# Fitting an Antibody to a Bacterial ABM Domain

The surface we are looking at belongs to a bacterial ABM domain-containing protein. It is mostly helical, with a little strand and loop alongside, and it mixes hydrophobic side chains and glycines with charged glutamates and arginines. An antibody Fv covers it.

Here is the target: MECFIFARFHARRGNESAVARALLEVVAPSREEPGCLSIHAFRSTRDPQLFYIHSRWKDEAAFENHAGLPHTVRFVGRVETLIDHPLEVTRAERIG

And here is the starting design: VH: EVQLVESGGGLVQPGGSLRLSCAASGFTLSKYRMSWVRQAPGKGLEWVASIKGSVGNTDYADSVKGRFTISADTSKNTAYLQMNSLRAEDTAVYYCARLAELSYRFELWGQGTLVTVSS VL: DIQMTQSPSSLSASVGDRVTITCRASQDNEGFPAWYQQKPGKAPKLLIYSTSRLQSGVPSRFSGSGSGTDFTLTISSLQPEDFATYYCQQFYDRRFTFGQGTKVEIK

Here is the predicted structure of the unmutated complex.
């Protein structure tokens, strides 16, 4: 069953560009993983501090593999230093 | 209340076997990566093994690979550490811990169970 | 494997002192370590994760910093309850590594 991930990042004021760069740096190599069906980064049009990643994975095992890869681990550590709220990650299944 | 409770520790002779249990309450164990971390008397912390789900996704420290097996039983909400071919250097308090997703930090710990390997 | 080396191995300090503990990775793996406090006979307690993020419920006198191979845990004003052993921890290549610990004793 495909696994959908919604991640939310709220940048500390002044870190907006650094968060955007970190998102772009993780998205590119993640897209090359065999188990990644899609991954995109987003910035809120109303709140310049608010960012998202939406990703689709072949299954939960593919996401678990992604979670342990060097580019993912590095990204999470970096972005956690830049955000003012804990990283929010939701695993979802499609209902429509 | 969210907690982890380890059990199954005790005295065992070198070469023997022992199975540790880690019972989780207040959350679904199989939705988290679970680990065993040990601490020899007077020494520091050493990661032993990790598992996500009830089968398959396991990792082991080199010092225990081939001798220890981590597993989980979803129906009992419990993780296990099967320890075979025990050695004196395996003597330690064994902690069960839950990892936070993605950050790979040990956010919830049990109180530990003592394993003593001695003739 | 990445080795994590803490210094000092132990220290004595007075209540109110600023205490600094360092953790060095054997190579720069772009890591973001966590820090734990452990009191005698108790399980470790998470203090800091991702280098500098304070865990919920941890007093603000604890802080973390660093990059590359060098990381620091700081206690800005040591309290009697801070007598403990402190560990840094990193995850790399599916494995966890702890520093050997730093024992903080109240003078």
């Amino acid at each position: 069953m495909e696994c959908f991930i919604f991640a939310r990042f709220h940048a500390r004021r002044g870190n907006e560009s650094a968060v955007a760069r970190a998102l772009l740096e993780v998205v590119a190599p993640s897209r090359e993983e065999p188990g990644c069906l899609s991954i995109h980064a987003f910035r809120s049009t109303r709140d310049p501090q608010l960012f998202y990643i939406h990703s689709r994975w072949k299954d939960e095992a593919a996401f678990e593999n992604h979670a342990g890869l060097p580019h993912t681990v590095r990204f999470v550590g970096r972005v956690e230093t830049l955000i003012d709220h804990p990283l929010e990650v939701t695993r979802a299944e499609r209902i429509g | 209340e969210v907690q982890l409770v380890e059990s199954g520790g005790g005295l065992v002779q070198p070469g023997g076997s022992l199975r540790l249990s880690c019972a989780a309450s207040g959350f679904t164990l199989s939705k988290y990566r679970m680990s065993w971390v040990r601490q020899a008397p007077g020494k520091g912390l050493e990661w032993v093994a990790s598992i996500k789900g009830s089968v398959g996704n396991t990792d082991y420290a080199d010092s225990v690979k081939g001798r220890f097996t981590i597993s989980a039983d979803t129906s009992k909400n419990t993780a296990y550490l099967q320890m075979n071919s025990l050695r004196a250097e395996d003597t330690a308090v064994y902690y069960c811990a839950r990892l936070a997703e993605l950050s790979y930090r040990f956010e919830l710990w049990g109180q530990g169970t003592l394993v003593t390997v001695s003739s | 494997d990445i080795q994590m080396t803490q210094s000092p191995s132990s220290l004595s300090a007075s209540v109110g002192d600023r205490v600094t503990i360092t953790c060095r990775a054997s190579q720069d793996n772009e890591g973001f370590p966590a820090w734990y406090q452990q009191k005698p006979g108790k399980a470790p307690k998470l203090l800091i994760y991702s280098t500098s993020r304070l865990q919920s419920g941890v007093p603000s006198r604890f802080s973390g910093s660093g990059s590359g191979t060098d990381f620091t845990l700081t206690i800005s004003s040591l309290q009697p309850e801070d007598f403990a052993t402190y560990y840094c921890q990193q995850f790399y290549d599916r494995r966890f590594t702890f520093g050997q610990g730093t024992k903080v004793e109240i003078k």

Numbering runs sequentially along each chain, without an antibody numbering scheme. Every structure is computed, and every change in binding reflects how a prediction rates the interface, with nothing measured.

At the start, heavy-chain Leu102 and Tyr104 lie against the target's hydrophobic residues, while light-chain Phe32 and Phe91 rest along a helix. Salt bridges reach the target's Glu64, Arg74, Glu80 and Arg91. Each mutant is made from the running best and compared with it.

## 1. Light-chain Arg95

We begin with light-chain Arg95 to Lys, which ranks about the same, so the starting design stays. Neither side chain holds a contact with the target from this spot in CDR-L3, and the positive charge is preserved.

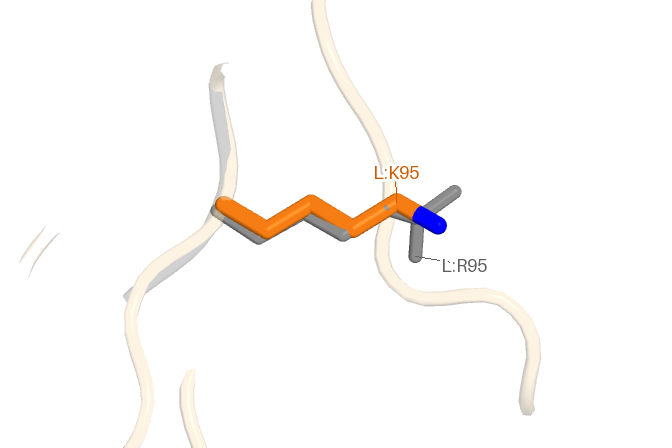
Light-chain Arg95 to Lys, with the old side chain gray and the new one orange; target residues, blue in other close-ups, are too distant to appear. Dashes in these pictures mark polar contacts in a single prediction; the description keeps to bonds found in a majority of the models.

## 2. Heavy-chain Ser103

Heavy-chain Ser103 to Tyr ranks far worse and is dropped. The serine, in CDR-H3, grazes the target's Val76 and Glu80. With tyrosine, the antibody cannot be placed with confidence. Perhaps a broad, rigid ring does not fit here.

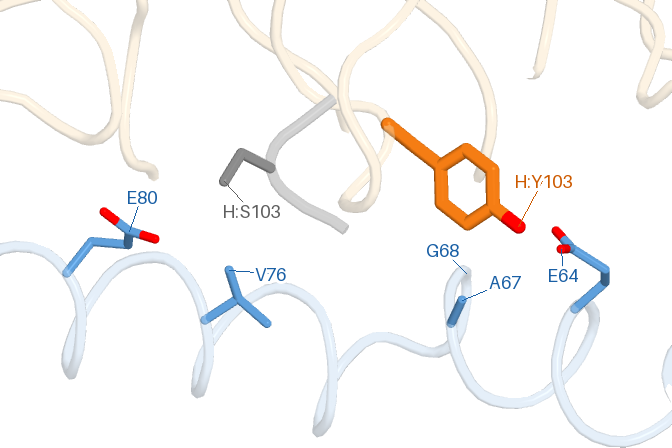
Heavy-chain Ser103 to Tyr, laid onto the earlier pose, with target Glu64, Ala67, Gly68, Val76 and Glu80.

## 3. Heavy-chain Ser103

Heavy-chain Ser103 to Arg ranks better and becomes the running best. The position's light contacts shift from the target's Val76 and Glu80 to Pro86 and Leu87. Next door, heavy-chain Tyr104 gains packing against target Val76 and loses its hydrogen bond to the Gly68 backbone. Arginine is large too, so its flexibility or charge may be what separates it from tyrosine.

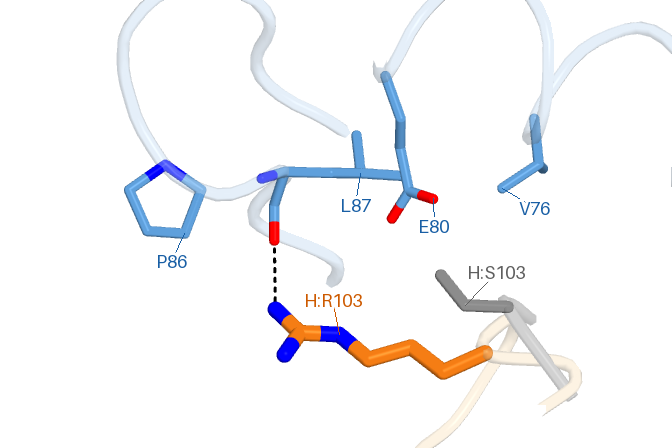
Heavy-chain Ser103 to Arg, with target Val76, Glu80, Pro86 and Leu87.

## 4. Light-chain Phe32

With light-chain Phe32 to Pro, the design ranks worse, and phenylalanine stays. In the running best, this CDR-L1 ring leans on target Val73; proline reaches both Val73 and Gly77. Heavy-chain Arg103 gains a salt bridge to target Glu80, and heavy-chain Tyr104 trades target Val76 for Gly68. The new contacts may not repay the loss of an aromatic ring or the constraint on the backbone.

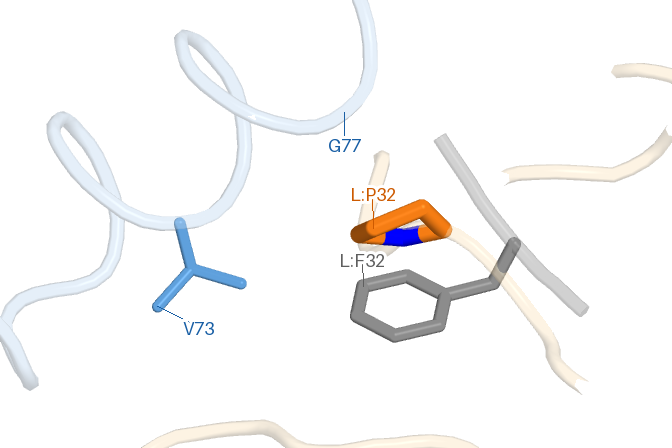
Light-chain Phe32 to Pro, with target Val73 and Gly77.

## 5. Heavy-chain Arg105, light-chain Tyr49 and Arg94

Heavy-chain Arg105 to Leu, light-chain Tyr49 to Phe and light-chain Arg94 to Met together rank far worse, and none is kept. Target Glu80 loses its salt bridge from Arg105, most of its contact with framework position 49, and a hydrogen bond from light-chain Ser50, although heavy-chain Arg103 now pairs with it. Position 94 only skims the target before and after. Disruption around Glu80 is a plausible cause, but we cannot single out an edit.

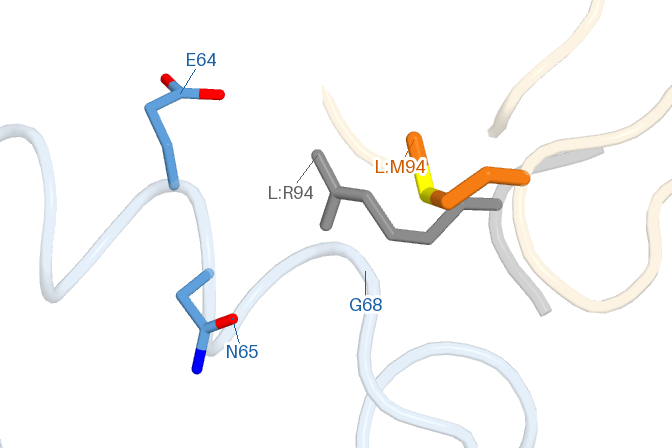
Light-chain Arg94 to Met, with target Glu64, Asn65 and Gly68.

## 6. Heavy-chain Arg33 and Arg103, light-chain Phe91

Now take heavy-chain Arg33 to Gln, heavy-chain Arg103 to Pro and light-chain Phe91 to Asp. This mutant ranks far worse and is set aside. Beforehand, Arg33 pairs with target Glu64, Arg103 brushes Pro86 and Leu87, and Phe91 covers Val73; afterward, no reliable arrangement emerges. Removing a salt bridge, constraining a loop and putting a charge against valine could each contribute.

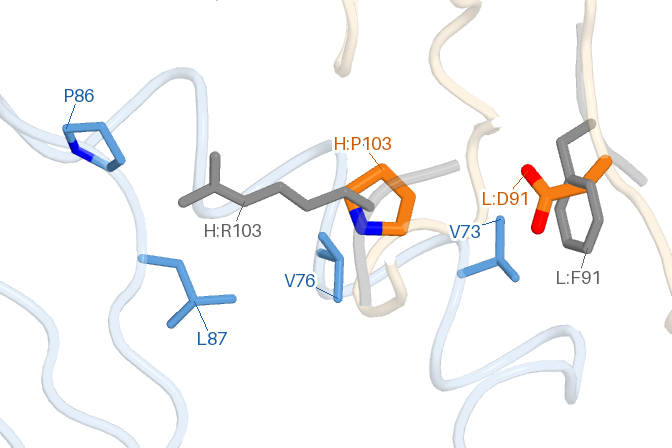
Heavy-chain Arg103 to Pro and light-chain Phe91 to Asp, with target Val73, Val76, Pro86 and Leu87.

## 7. Heavy-chain Val55, light-chain Glu30 and Phe91

Combine heavy-chain Val55 to Ile, light-chain Glu30 to Asp and light-chain Phe91 to Trp, and the design ranks far worse, leaving the running best unchanged. The original residues sit against the target's Glu60 and Ala61, its Arg74 and its Val73, respectively. Each edit keeps its chemical class, so size may matter, but the mutant's placement is too uncertain to say where.

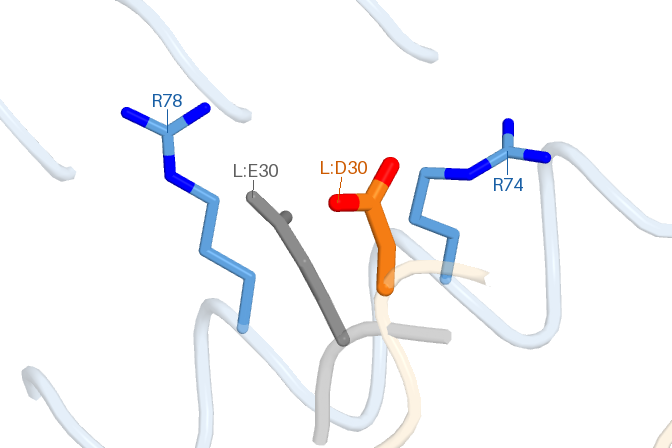
Light-chain Glu30 to Asp, laid onto the earlier pose, with target Arg74 and Arg78.

## 8. Heavy-chain Leu99

Heavy-chain Leu99 to Pro ranks better, and we carry it forward. Neither residue steadily touches the target, and heavy-chain Tyr104 even loses its packing against target Ala67. The contacts do not explain the gain. Proline might help hold CDR-H3 in a useful shape.

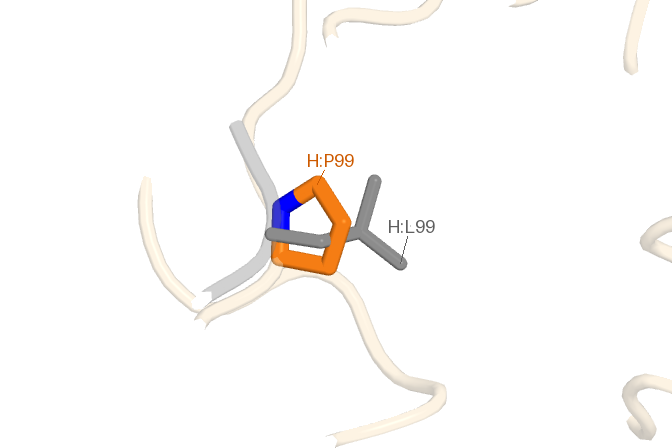
Heavy-chain Leu99 to Pro, with no target residue near enough to draw.

## 9. Light-chain Phe32, Tyr49 and Asp93

The light-chain edits Phe32 to Tyr, Tyr49 to Met and Asp93 to Leu give a mutant that ranks worse and is discarded. Position 32 keeps the target's Gly77 and Arg78 but exchanges Arg74 for Thr81. Met49 hardly reaches target Glu80, where tyrosine sits snugly, and Leu93 newly meets target Pro70. Among other shifts, heavy-chain Arg103 loses a hydrogen bond to the target's Leu87 backbone. The losses seem to outweigh the gains, though no edit is isolated.

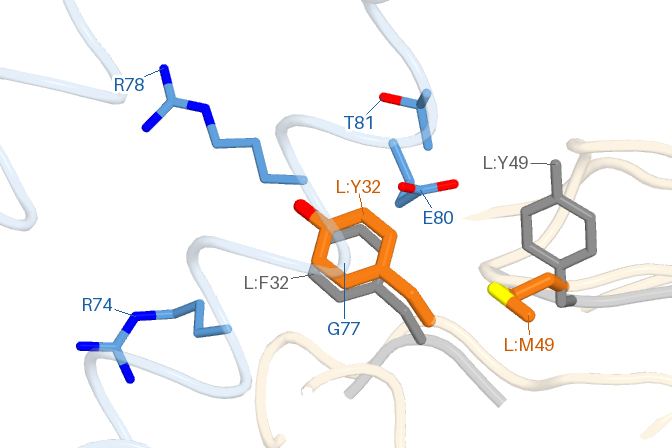
Light-chain Phe32 to Tyr and Tyr49 to Met, with target Arg74, Gly77, Arg78, Glu80 and Thr81.

## 10. Light-chain Tyr92

Light-chain Tyr92 to Met leaves the ranking essentially unchanged, and the running best stands. The CDR-L3 tyrosine has only a glancing contact with target Pro70, and methionine lets it go at no apparent cost.

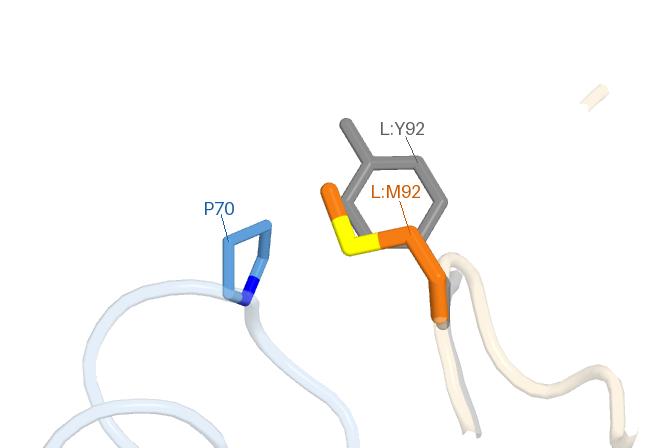
Light-chain Tyr92 to Met, with target Pro70.

## 11. Light-chain Pro33

Light-chain Pro33 to Val ranks far worse, so proline remains. Neither residue has a lasting target contact to account for this. One possibility is that proline shapes CDR-L1 and so positions its neighbor, light-chain Phe32.

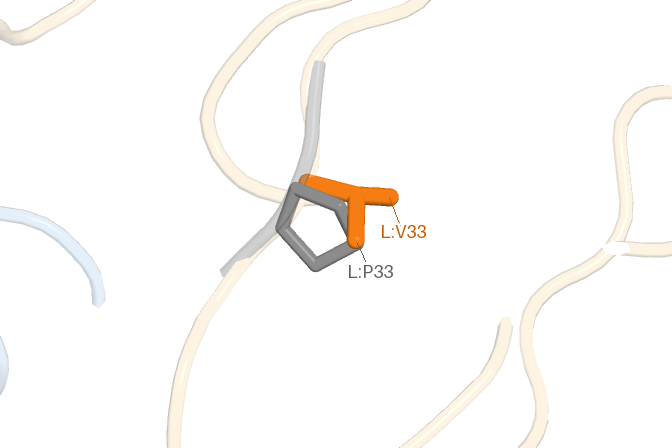
Light-chain Pro33 to Val, with no target residue within drawing range.

## 12. Heavy-chain Ser54 and Arg105, light-chain Phe32

Next come heavy-chain Ser54 to His, heavy-chain Arg105 to Lys and light-chain Phe32 to Ile. The mutant ranks far worse and is not kept. In the running best, Ser54 has no consistent partner, Arg105 bridges to target Glu80, and Phe32 lies across target Arg74, Gly77 and Arg78. The mutant yields no dependable pose. A branched isoleucine may fit that helix less well than a flat ring, but the other edits could matter as much.

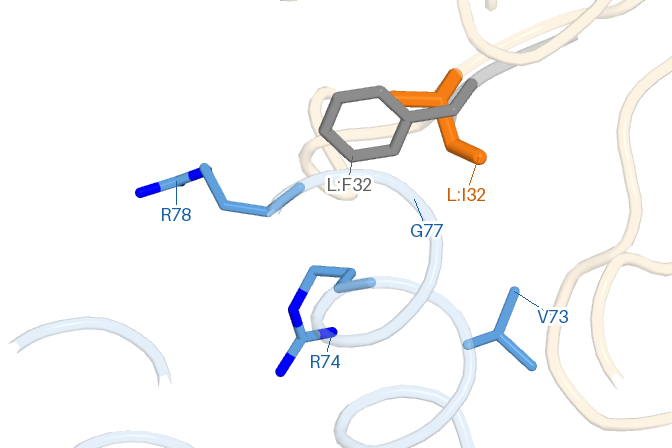
Light-chain Phe32 to Ile, with target Val73, Arg74, Gly77 and Arg78.

## 13. Heavy-chain Glu101

With heavy-chain Glu101 to Asp, the design ranks far worse, and glutamate stays. This CDR-H3 glutamate lies along target Arg91 and forms a salt bridge with it, despite the like charge of target Glu64 nearby. Aspartate keeps the bridge and avoids that repulsion, but loses the packing, while heavy-chain Tyr104 slips off target Val76. Aspartate is one methylene shorter, so reach appears to matter beyond charge alone.

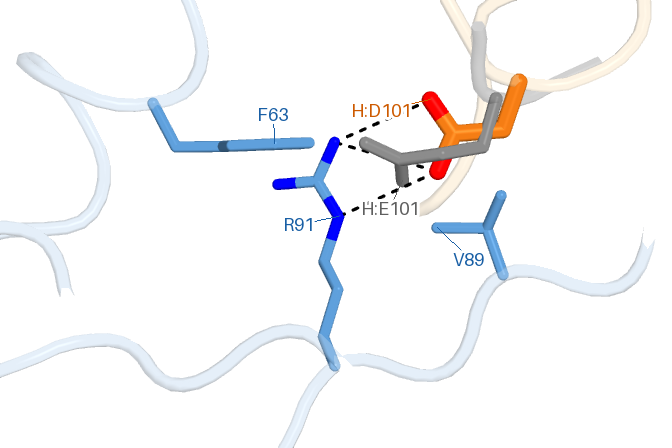
Heavy-chain Glu101 to Asp, with target Phe63, Val89 and Arg91.

## 14. Heavy-chain Tyr104

Heavy-chain Tyr104 to His ranks about level with the running best and is not adopted. Histidine preserves the hydrogen bond to the target's Ala67 backbone and the contact with Val73, but gives up Val76. Meanwhile, heavy-chain Glu101 settles against target Phe63. A smaller polar ring seems able to do much of tyrosine's job.

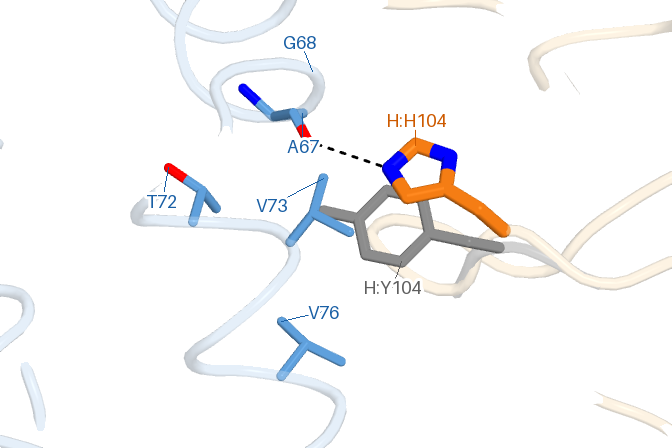
Heavy-chain Tyr104 to His, with target Ala67, Gly68, Thr72, Val73 and Val76.

## 15. Light-chain Asp93

Light-chain Asp93 to Asn ranks better and gives us a new running best. Neither CDR-L3 residue engages the target steadily, though heavy-chain Glu101 gains contact with target Phe63. Shedding a negative charge may suit a site with several glutamates, but no direct contact shows this.

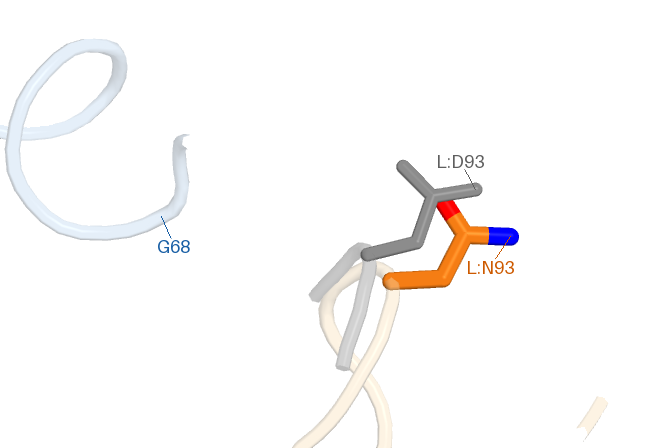
Light-chain Asp93 to Asn, with target Gly68.

## 16. Heavy-chain Asn57, light-chain Tyr92 and Arg95

Heavy-chain Asn57 to Ser, light-chain Tyr92 to Met and light-chain Arg95 to Lys together rank better, and all are carried forward. Asn57, in CDR-H2, just brushes target Ala61, and none of the new residues holds a target contact, so the gain is unexplained. Both light-chain edits are neutral alone in earlier designs, which suggests either the serine or the combination.

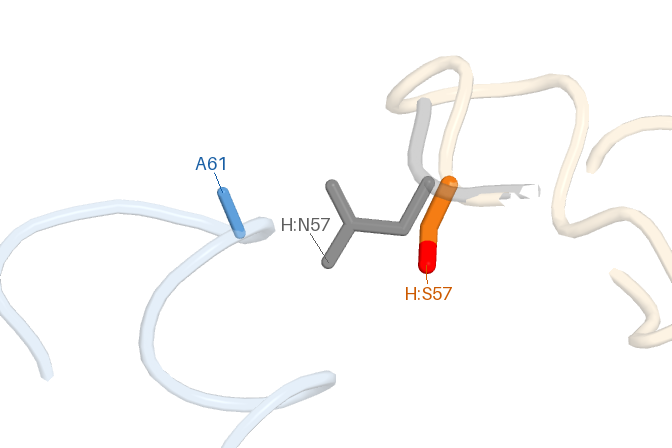
Heavy-chain Asn57 to Ser, with target Ala61.

## 17. Light-chain Ser50

After light-chain Ser50 to Val, the design ranks much as before, and serine stays. This CDR-L2 position trades a hydrogen bond to target Glu80 for packing against Glu80 and Thr81, while light-chain Tyr49 and Arg53 lose their own packing against that glutamate. The changes appear to cancel.

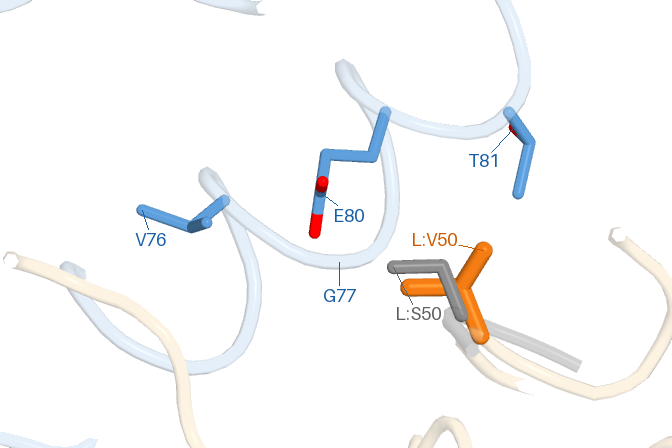
Light-chain Ser50 to Val, with target Val76, Gly77, Glu80 and Thr81.

## What this target wants

The overall best is mutant 16, which ranks far better than the start and has a confidently predicted interface. It carries heavy-chain Asn57 to Ser, Leu99 to Pro and Ser103 to Arg, with light-chain Tyr92 to Met, Asp93 to Asn and Arg95 to Lys.

Here is its sequence: VH: EVQLVESGGGLVQPGGSLRLSCAASGFTLSKYRMSWVRQAPGKGLEWVASIKGSVGSTDYADSVKGRFTISADTSKNTAYLQMNSLRAEDTAVYYCARPAELRYRFELWGQGTLVTVSS VL: DIQMTQSPSSLSASVGDRVTITCRASQDNEGFPAWYQQKPGKAPKLLIYSTSRLQSGVPSRFSGSGSGTDFTLTISSLQPEDFATYYCQQFMNRKFTFGQGTKVEIK

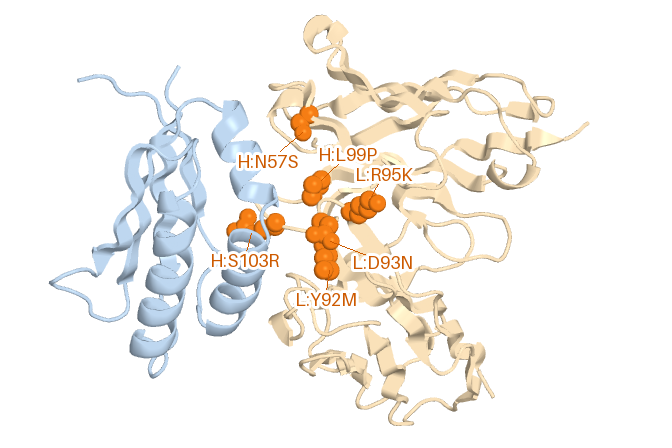
The final complex, with the target pale blue, the antibody pale orange and side chains that differ from the start as orange spheres.

The predictions favor a hydrophobic center with matched charges around it. Heavy-chain Leu102, never edited here, covers the target's Phe63, Ala67 and Val89. Heavy-chain position 104 suits a hydrogen-bonding ring, either tyrosine or histidine. Light-chain Phe91 covers target Val73, and light-chain Phe32 lies along the helix from Arg74 to Thr81. Every mutant replacing either phenylalanine ranks worse or far worse, though most carry other edits.

Around that center, heavy-chain Arg33 and Lys52 pair with target Glu64, and heavy-chain Glu101 and light-chain Glu30 pair with target Arg91 and Arg74, respectively. In the final model, target Glu80 takes salt bridges from heavy-chain Arg103 and Arg105, supported by light-chain Tyr49, Ser50 and Arg53.

The predictions argue against tyrosine at heavy-chain 103, a shorter acid at heavy-chain 101 and, less directly, disturbing the partners of target Glu80. They also favor proline at heavy-chain 99 and light-chain 33, and asparagine over aspartate at light-chain 93, even though none of these steadily touches the target.